Designing a minibinder against Psittacicella thioredoxin

The target is thioredoxin from Psittacicella.

Target sequence: MSNFVHELKDAEFNEKVTNKDANLGLVLVDFWAHWCGPCLQLAPFVEEVAEKLQGKVTVYKYEVFPEENQEARVLHGVRNIPTILLFKDGVLVDRRVGCLESNNVEELLTFVEKHL

Starting binder sequence: DEEEKKSYLDDRIREFEEMIRKYEELLEEVDEDDEEYESFDDMVDLLEMPIDSLKSLRRSPPSFDKVKEIVRKMEKDLDSLVERFLRRLRRRRR

Each variant's structure and change in binding are computed predictions, not measurements.

The first trial applies P50->A + E75->K + R84->Y + R94->Q to the starting binder, which serves as the baseline. The predicted interaction keeps about the same strength. Binder Y84 lies against target E67 and Q70 as the arginine did, while the smaller A50 still meets target W35 but no longer reaches target F65. Binder positions 75 and 94 make no lasting contact before or after. The edits are not kept.

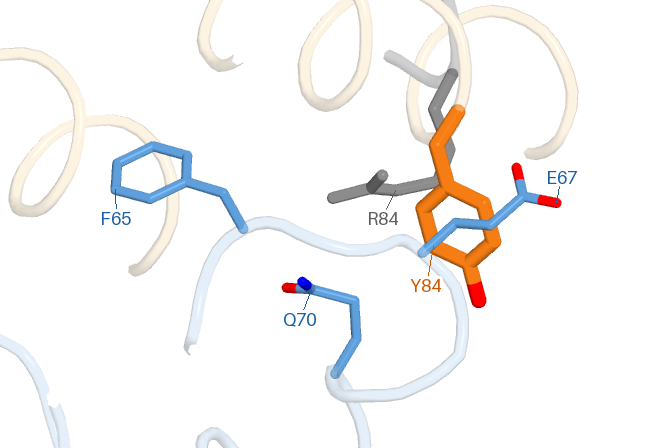
R84->Y is shown with the old side chain in gray, the new one in orange, and target F65, E67 and Q70 in blue. Dashes in these pictures mark polar contacts in a single prediction; the description keeps to bonds found in a majority of the models.

With M49->A + P50->S + K73->N, computed affinity falls far below the baseline, and the binder cannot be placed reliably. In the baseline, M49 on the second helix rests on target R79, N80 and I81, P50 meets target W35 and F65, and K73 grazes target W35. Shrinking the methionine and making its neighbor polar probably removes useful nonpolar surface, though the three effects cannot be separated.

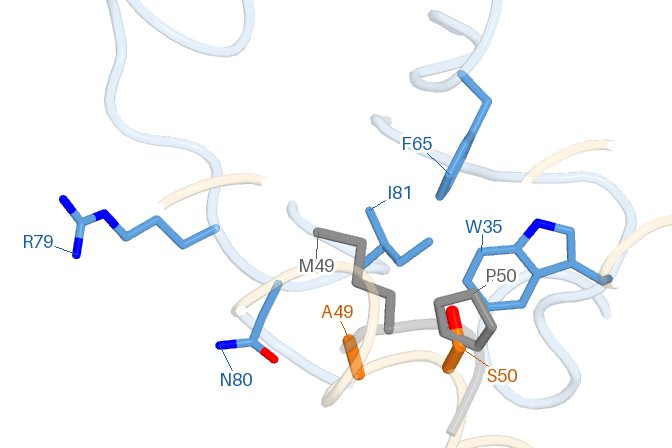
M49->A + P50->S is shown with target W35, F65, R79, N80 and I81.

Should L46->F + R84->N be adopted, the target is expected to be held about equally tightly. Binder F46 keeps the leucine's contacts with target F65 and R73 and extends to target V64. The shorter N84 retains target E67 but gives up target Q70, which binder L81 picks up. There seems to be room for a ring at position 46, but the pair brings no net gain and the baseline stands.

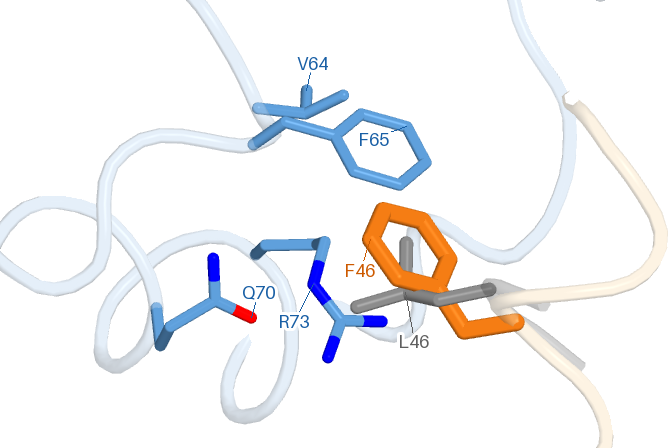
L46->F is shown with target V64, F65, Q70 and R73.

Applied to the baseline, L46->V + I70->T + D77->A + R84->I strongly disfavors predicted binding and leaves no dependable complex to inspect. The old contacts suggest several costs. Alanine cannot make the hydrogen bond from binder D77 to target W35, threonine puts a hydroxyl where binder I70 touches that same ring, and valine has less reach than leucine toward target F65 and R73.

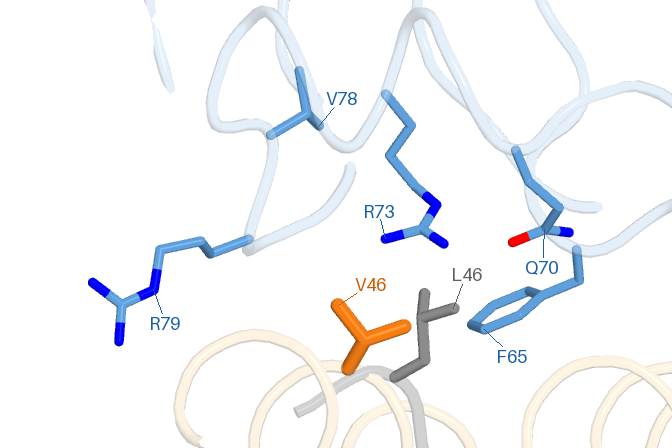
L46->V is shown with target F65, Q70, R73, V78 and R79.

The modelled interaction of the D42->Y + M74->W variant loses strength against the baseline. Binder Y42 spreads over target R73, V74, G77 and R79 and hydrogen bonds to the last of these, but the aspartate's salt bridge to target R73 is gone. Binder W74 touches target W35 as the methionine did, and binder P50 loses target F65. Beside two arginines, a negative charge may be worth more than a broad ring, although the bulk at position 74 could also be responsible.

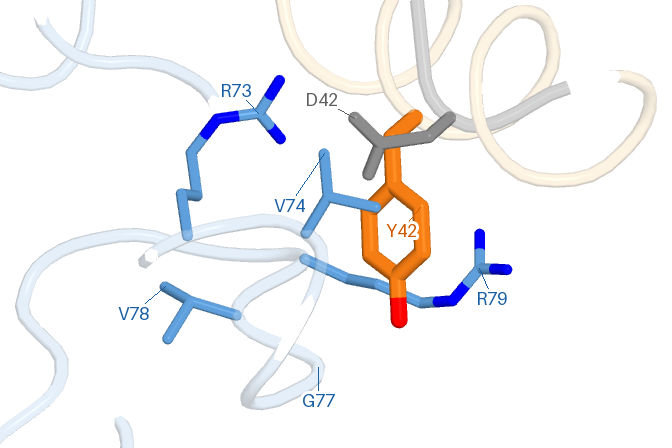
D42->Y is shown with target R73, V74, G77, V78 and R79.

In silico, the affinity of the D42->W + D77->L variant declines sharply from the baseline, and no trustworthy binding arrangement emerges. Both edits exchange an acid for a hydrophobic side chain. Tryptophan cannot form the salt bridge to target R73, and leucine cannot accept the hydrogen bond from target W35. These polar links plausibly help to orient the second and third helices on the target.

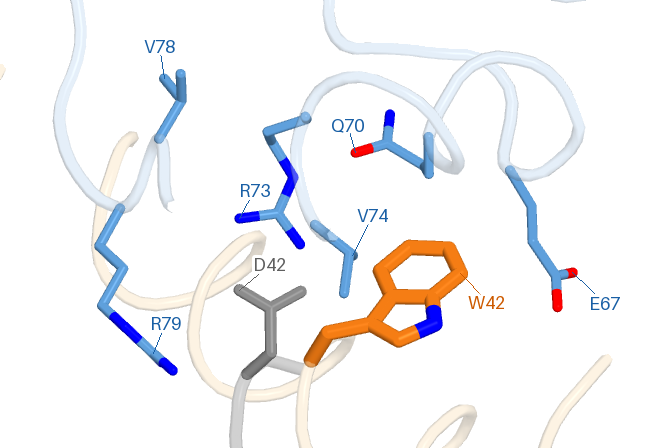
D42->W is shown with target E67, Q70, R73, V74, V78 and R79.

Should I70->E + K73->I + M74->A be adopted, the target is predicted to be held much more weakly, with the binder's position left uncertain. All three sites lie on the third helix near target W35, which binder I70 and M74 press against and binder K73 brushes. Adding a carboxylate and cutting the methionine down to a methyl group likely spoils the nonpolar surroundings of that ring.

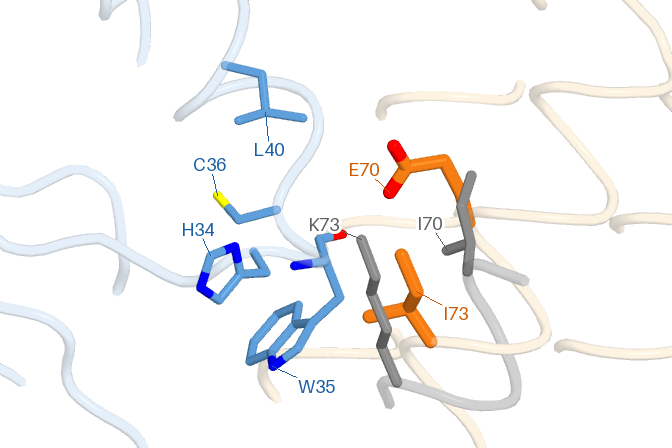
I70->E + K73->I is shown with target H34, W35, C36 and L40.

On the same baseline, D42->E + K73->R + M74->I + D77->E heavily disfavors modelled binding. No reliable complex results, so there are no new contacts to explain the loss. Each edit preserves charge or hydrophobicity while changing length or shape. This suggests that geometry matters in at least one place, either around target W35, where binder positions 73, 74 and 77 gather, or at the salt bridge to target R73. The starting binder remains the baseline.

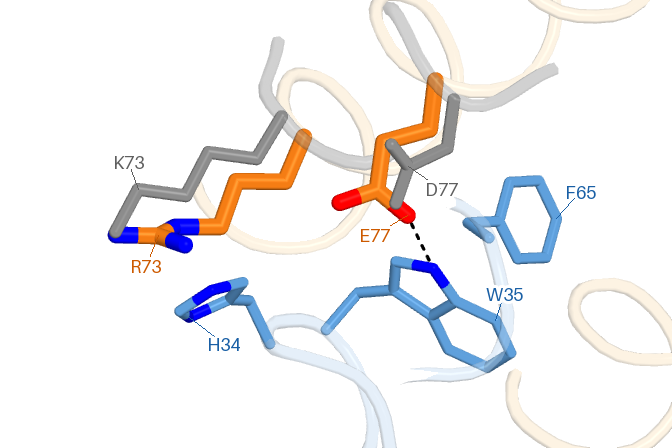
D77->E + K73->R is shown with target H34, W35 and F65.

The predicted interaction of the D41->G + S56->F variant gains strength over the baseline. Binder S56 has no lasting contact, whereas F56 lies on target G37 and P38, extending the interface along the second helix. Glycine and proline offer a compact, uncharged surface that suits an aromatic ring. Binder G41 gives up only a faint touch on target R79. Elsewhere, binder D42 trades its salt bridge to target R73 for contact with target V74, P50 loses target F65, and S53 loses its hydrogen bond to the backbone of target W35. The new ring is a plausible source of the gain, though it is not tested alone. Both edits enter the baseline.

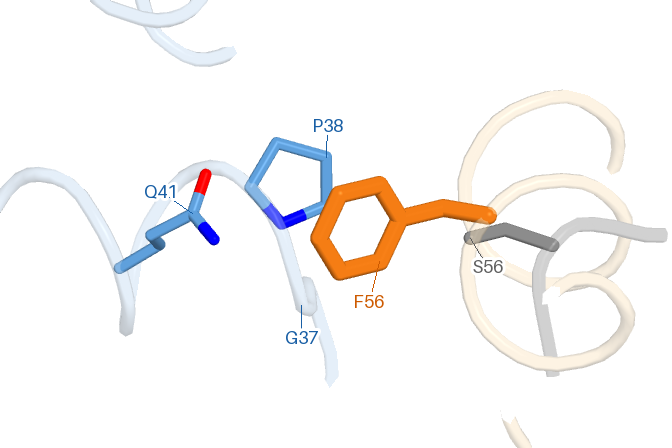
S56->F is shown with target G37, P38 and Q41.

For L46->A + F56->M + R84->M, computed affinity drops steeply from the new baseline. Binder A46 keeps target F65 but falls short of target R73, and M56 keeps target P38 but not target G37. Binder M84 adds target Q70, and binder P50 and L81 both gain target F65. These additions apparently fail to make up for thinner packing at two places on the second helix.

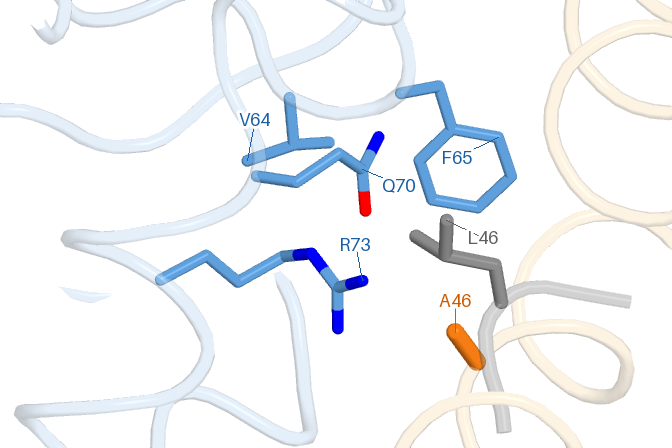
L46->A is shown with target V64, F65, Q70 and R73.

With F56->W + R84->F in place, the target is expected to be held about as tightly as before. The binder shifts, with F84 lying on target Q70, E71 and V74 instead of target E67, and W56 touching target G37 but not P38. Binder D42, D45 and L46 close on target R79, while binder M49 leaves that residue and target F65. Gains and losses seem to cancel, and neither edit is kept.

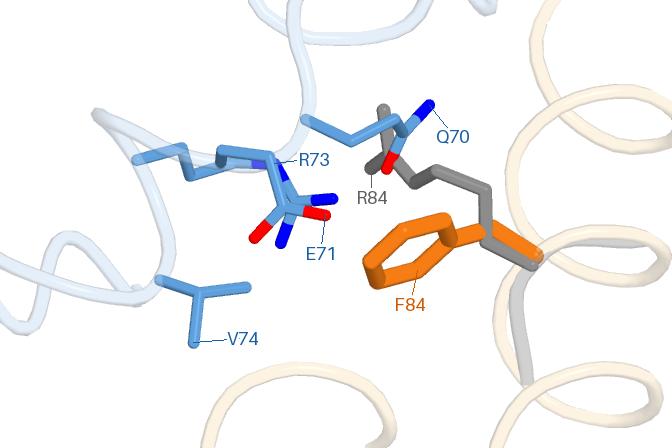
R84->F is shown with target Q70, E71, R73 and V74, the old binder laid onto the new pose.

Applied to the baseline, D45->Y + F56->L + I70->V + L78->F disfavors predicted binding. Binder Y45 still touches target R79 but cannot form the aspartate's salt bridge. Binder L56 reaches only target P38, V70 merely skims target W35, and F78 loses the leucine's light touch on target F65. Binder D42 regains its salt bridge to target R73, but the several losses appear to outweigh it.

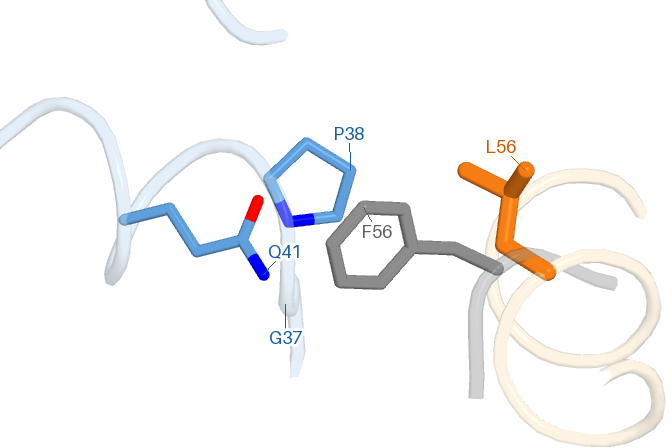
F56->L is shown with target G37, P38 and Q41.

The modelled interaction of the L46->F + F56->N + K73->R + R84->E variant loses a great deal of strength, and its bound arrangement is uncertain. Asparagine is a small, polar substitute for the ring on target G37 and P38, and glutamate at position 84 may repel target E67. Arginine also alters a side chain that now rests on target W35. Binder F46 was tolerated earlier, so it is a less likely cause.

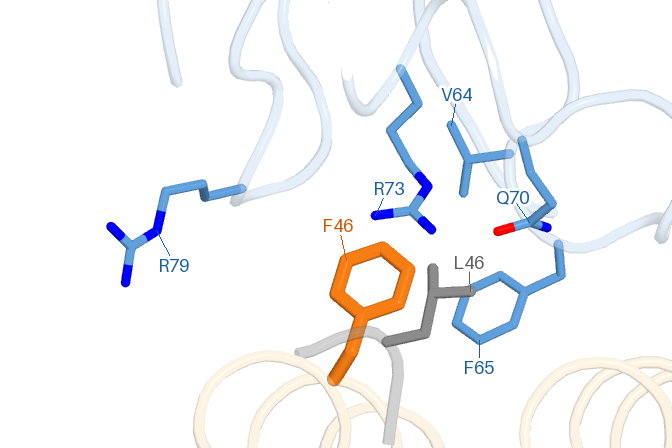
L46->F is shown with target V64, F65, Q70, R73 and R79.

In silico, the affinity of the G41->S + L57->R + R84->F variant improves over the baseline. Two previously unengaged positions on the second helix gain hydrogen bonds, S41 to target R79 and R57 to the backbone of target W35. The binder shifts, setting F84 on target Q70, E71 and V74. Binder E38 and D42 form salt bridges to target R79, while M49 loses target F65 and R79. Since R84->F brought no gain alongside F56->W, the new polar links may be what makes the difference. All three edits are carried forward.

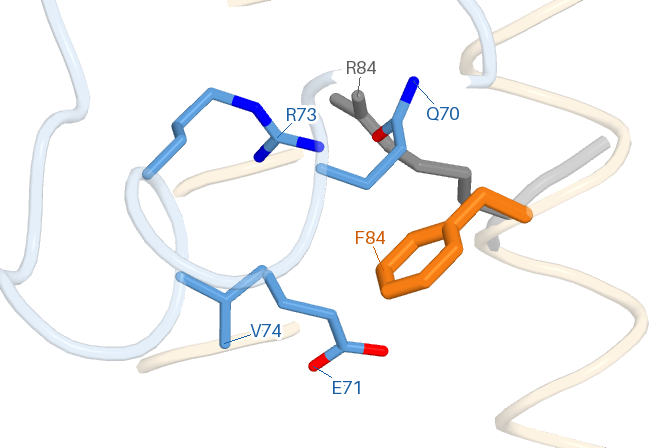
R84->F is shown beside target Q70, E71, R73 and V74, with the old binder superimposed on the new pose.

Should S39->W + M43->D + P50->Y + L81->F be adopted, the predicted hold on the target is far weaker, with no credible placement for the binder. In the baseline, P50 sits against target W35 and L81 against target F65, while S39 and M43 only graze target V74 and R73, respectively. Three larger rings may crowd this face, and the aspartate may be poorly accommodated where a methionine stood.

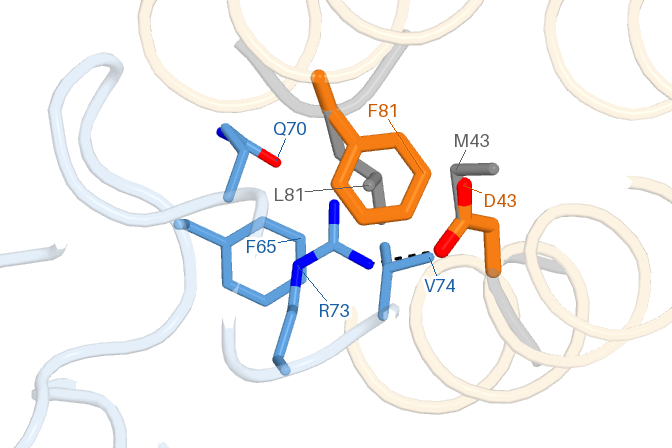
L81->F + M43->D is shown with target F65, Q70, R73 and V74.

Added to the baseline, F40->Y + L47->Y + S53->D + F85->Y favors computed binding. Binder S53 touches target W35 and, in this baseline, hydrogen bonds to its backbone. D53 instead lies against target W35 and C36 and bonds to the backbone of target G37, whose amide is a natural partner for a carboxylate. Binder Y40 and Y47 make no lasting contact, and Y85 only brushes target Q70 and R73.

The binder shifts again, restoring the salt bridge from D42 to target R73 and the contacts of M49 with target F65 and R79, while binder E38 and S41 lose their links to target R79. D53 offers the most direct explanation, but the tyrosines could contribute by changing how the helices sit. All four edits join the baseline.

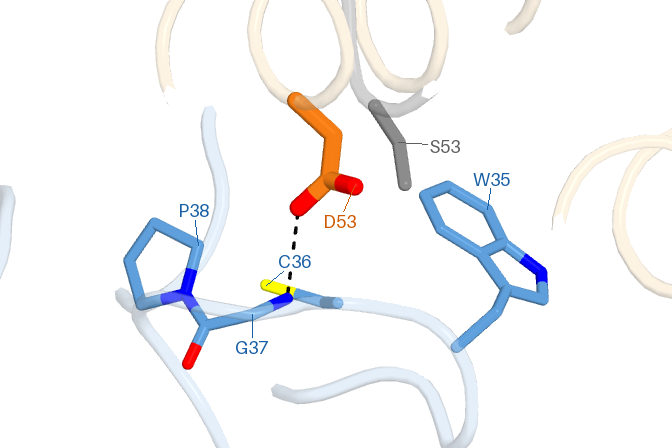
S53->D is shown with target W35, C36, G37 and P38.

The predicted interaction of the E4->A + L46->A variant is weaker than that of the baseline. Position 4, on the first helix, has no lasting target contact in either form. Binder A46 again keeps target F65 and loses target R73, and among other rearrangements binder D77 loses a hydrogen bond to target H34. Shortening the leucine is the likelier cause, consistent with the earlier variants carrying alanine or valine there.

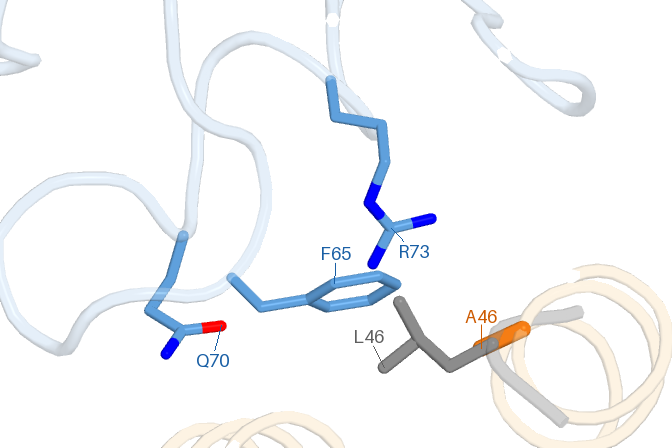
L46->A is shown with target F65, Q70 and R73.

With M74->F + L81->N, computed affinity declines greatly from the baseline, and the complex cannot be modelled with confidence. Binder L81 by now spans target F65, E67 and Q70, and a polar asparagine is probably a poor partner for the phenyl ring among them. At position 74, a rigid phenylalanine may fit target W35 less well than a flexible methionine. Neither edit is kept.

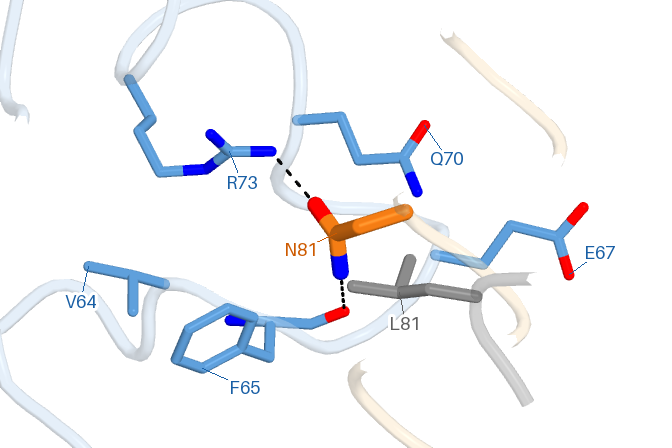
L81->N is shown with target V64, F65, E67, Q70 and R73.

The best design overall carries F40->Y + D41->S + L47->Y + S53->D + S56->F + L57->R + R84->F + F85->Y relative to the start. It is predicted to bind far better than the starting binder, and its interface is modelled with confidence.

Final binder sequence: DEEEKKSYLDDRIREFEEMIRKYEELLEEVDEDDEEYESYSDMVDLYEMPIDDLKFRRRSPPSFDKVKEIVRKMEKDLDSLVEFYLRRLRRRRR

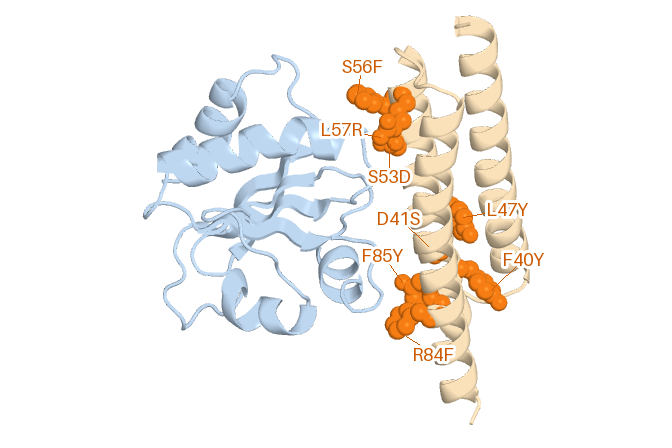
The whole final complex is shown with the target in pale blue, the binder in pale orange, and side chains that differ from the start as orange spheres.

The predictions favor a binder whose second and third helices fit closely around target W35 and F65. Binder P50, K73 and M74 meet the tryptophan, the medium-sized hydrophobic residues L46, M49, L78 and L81 cover the phenylalanine, and the short acid D77 hydrogen bonds to target H34 and W35. Complementary charges flank this core, pairing binder D42 with target R73, binder D45 with target R79, and binder R87 with target E67. Each improving set of edits also adds contact along target W35 to P38, through a phenyl ring at binder position 56 or through an aspartate at 53 or arginine at 57 that bonds to the target backbone. Binder position 84 is more permissive, accepting arginine, tyrosine, asparagine or phenylalanine.

Because the edits come in groups, lessons about single positions remain inferences. With that limit, the predictions argue against shrinking binder L46 or M49, replacing the aspartates at 42, 45 and 77, giving up the aromatic ring at 56, or putting polar side chains at 70 and 81. They also favor leaving binder K73 and M74 as they are, since every variant that alters either is predicted to bind more weakly, even when the substitute is chemically similar.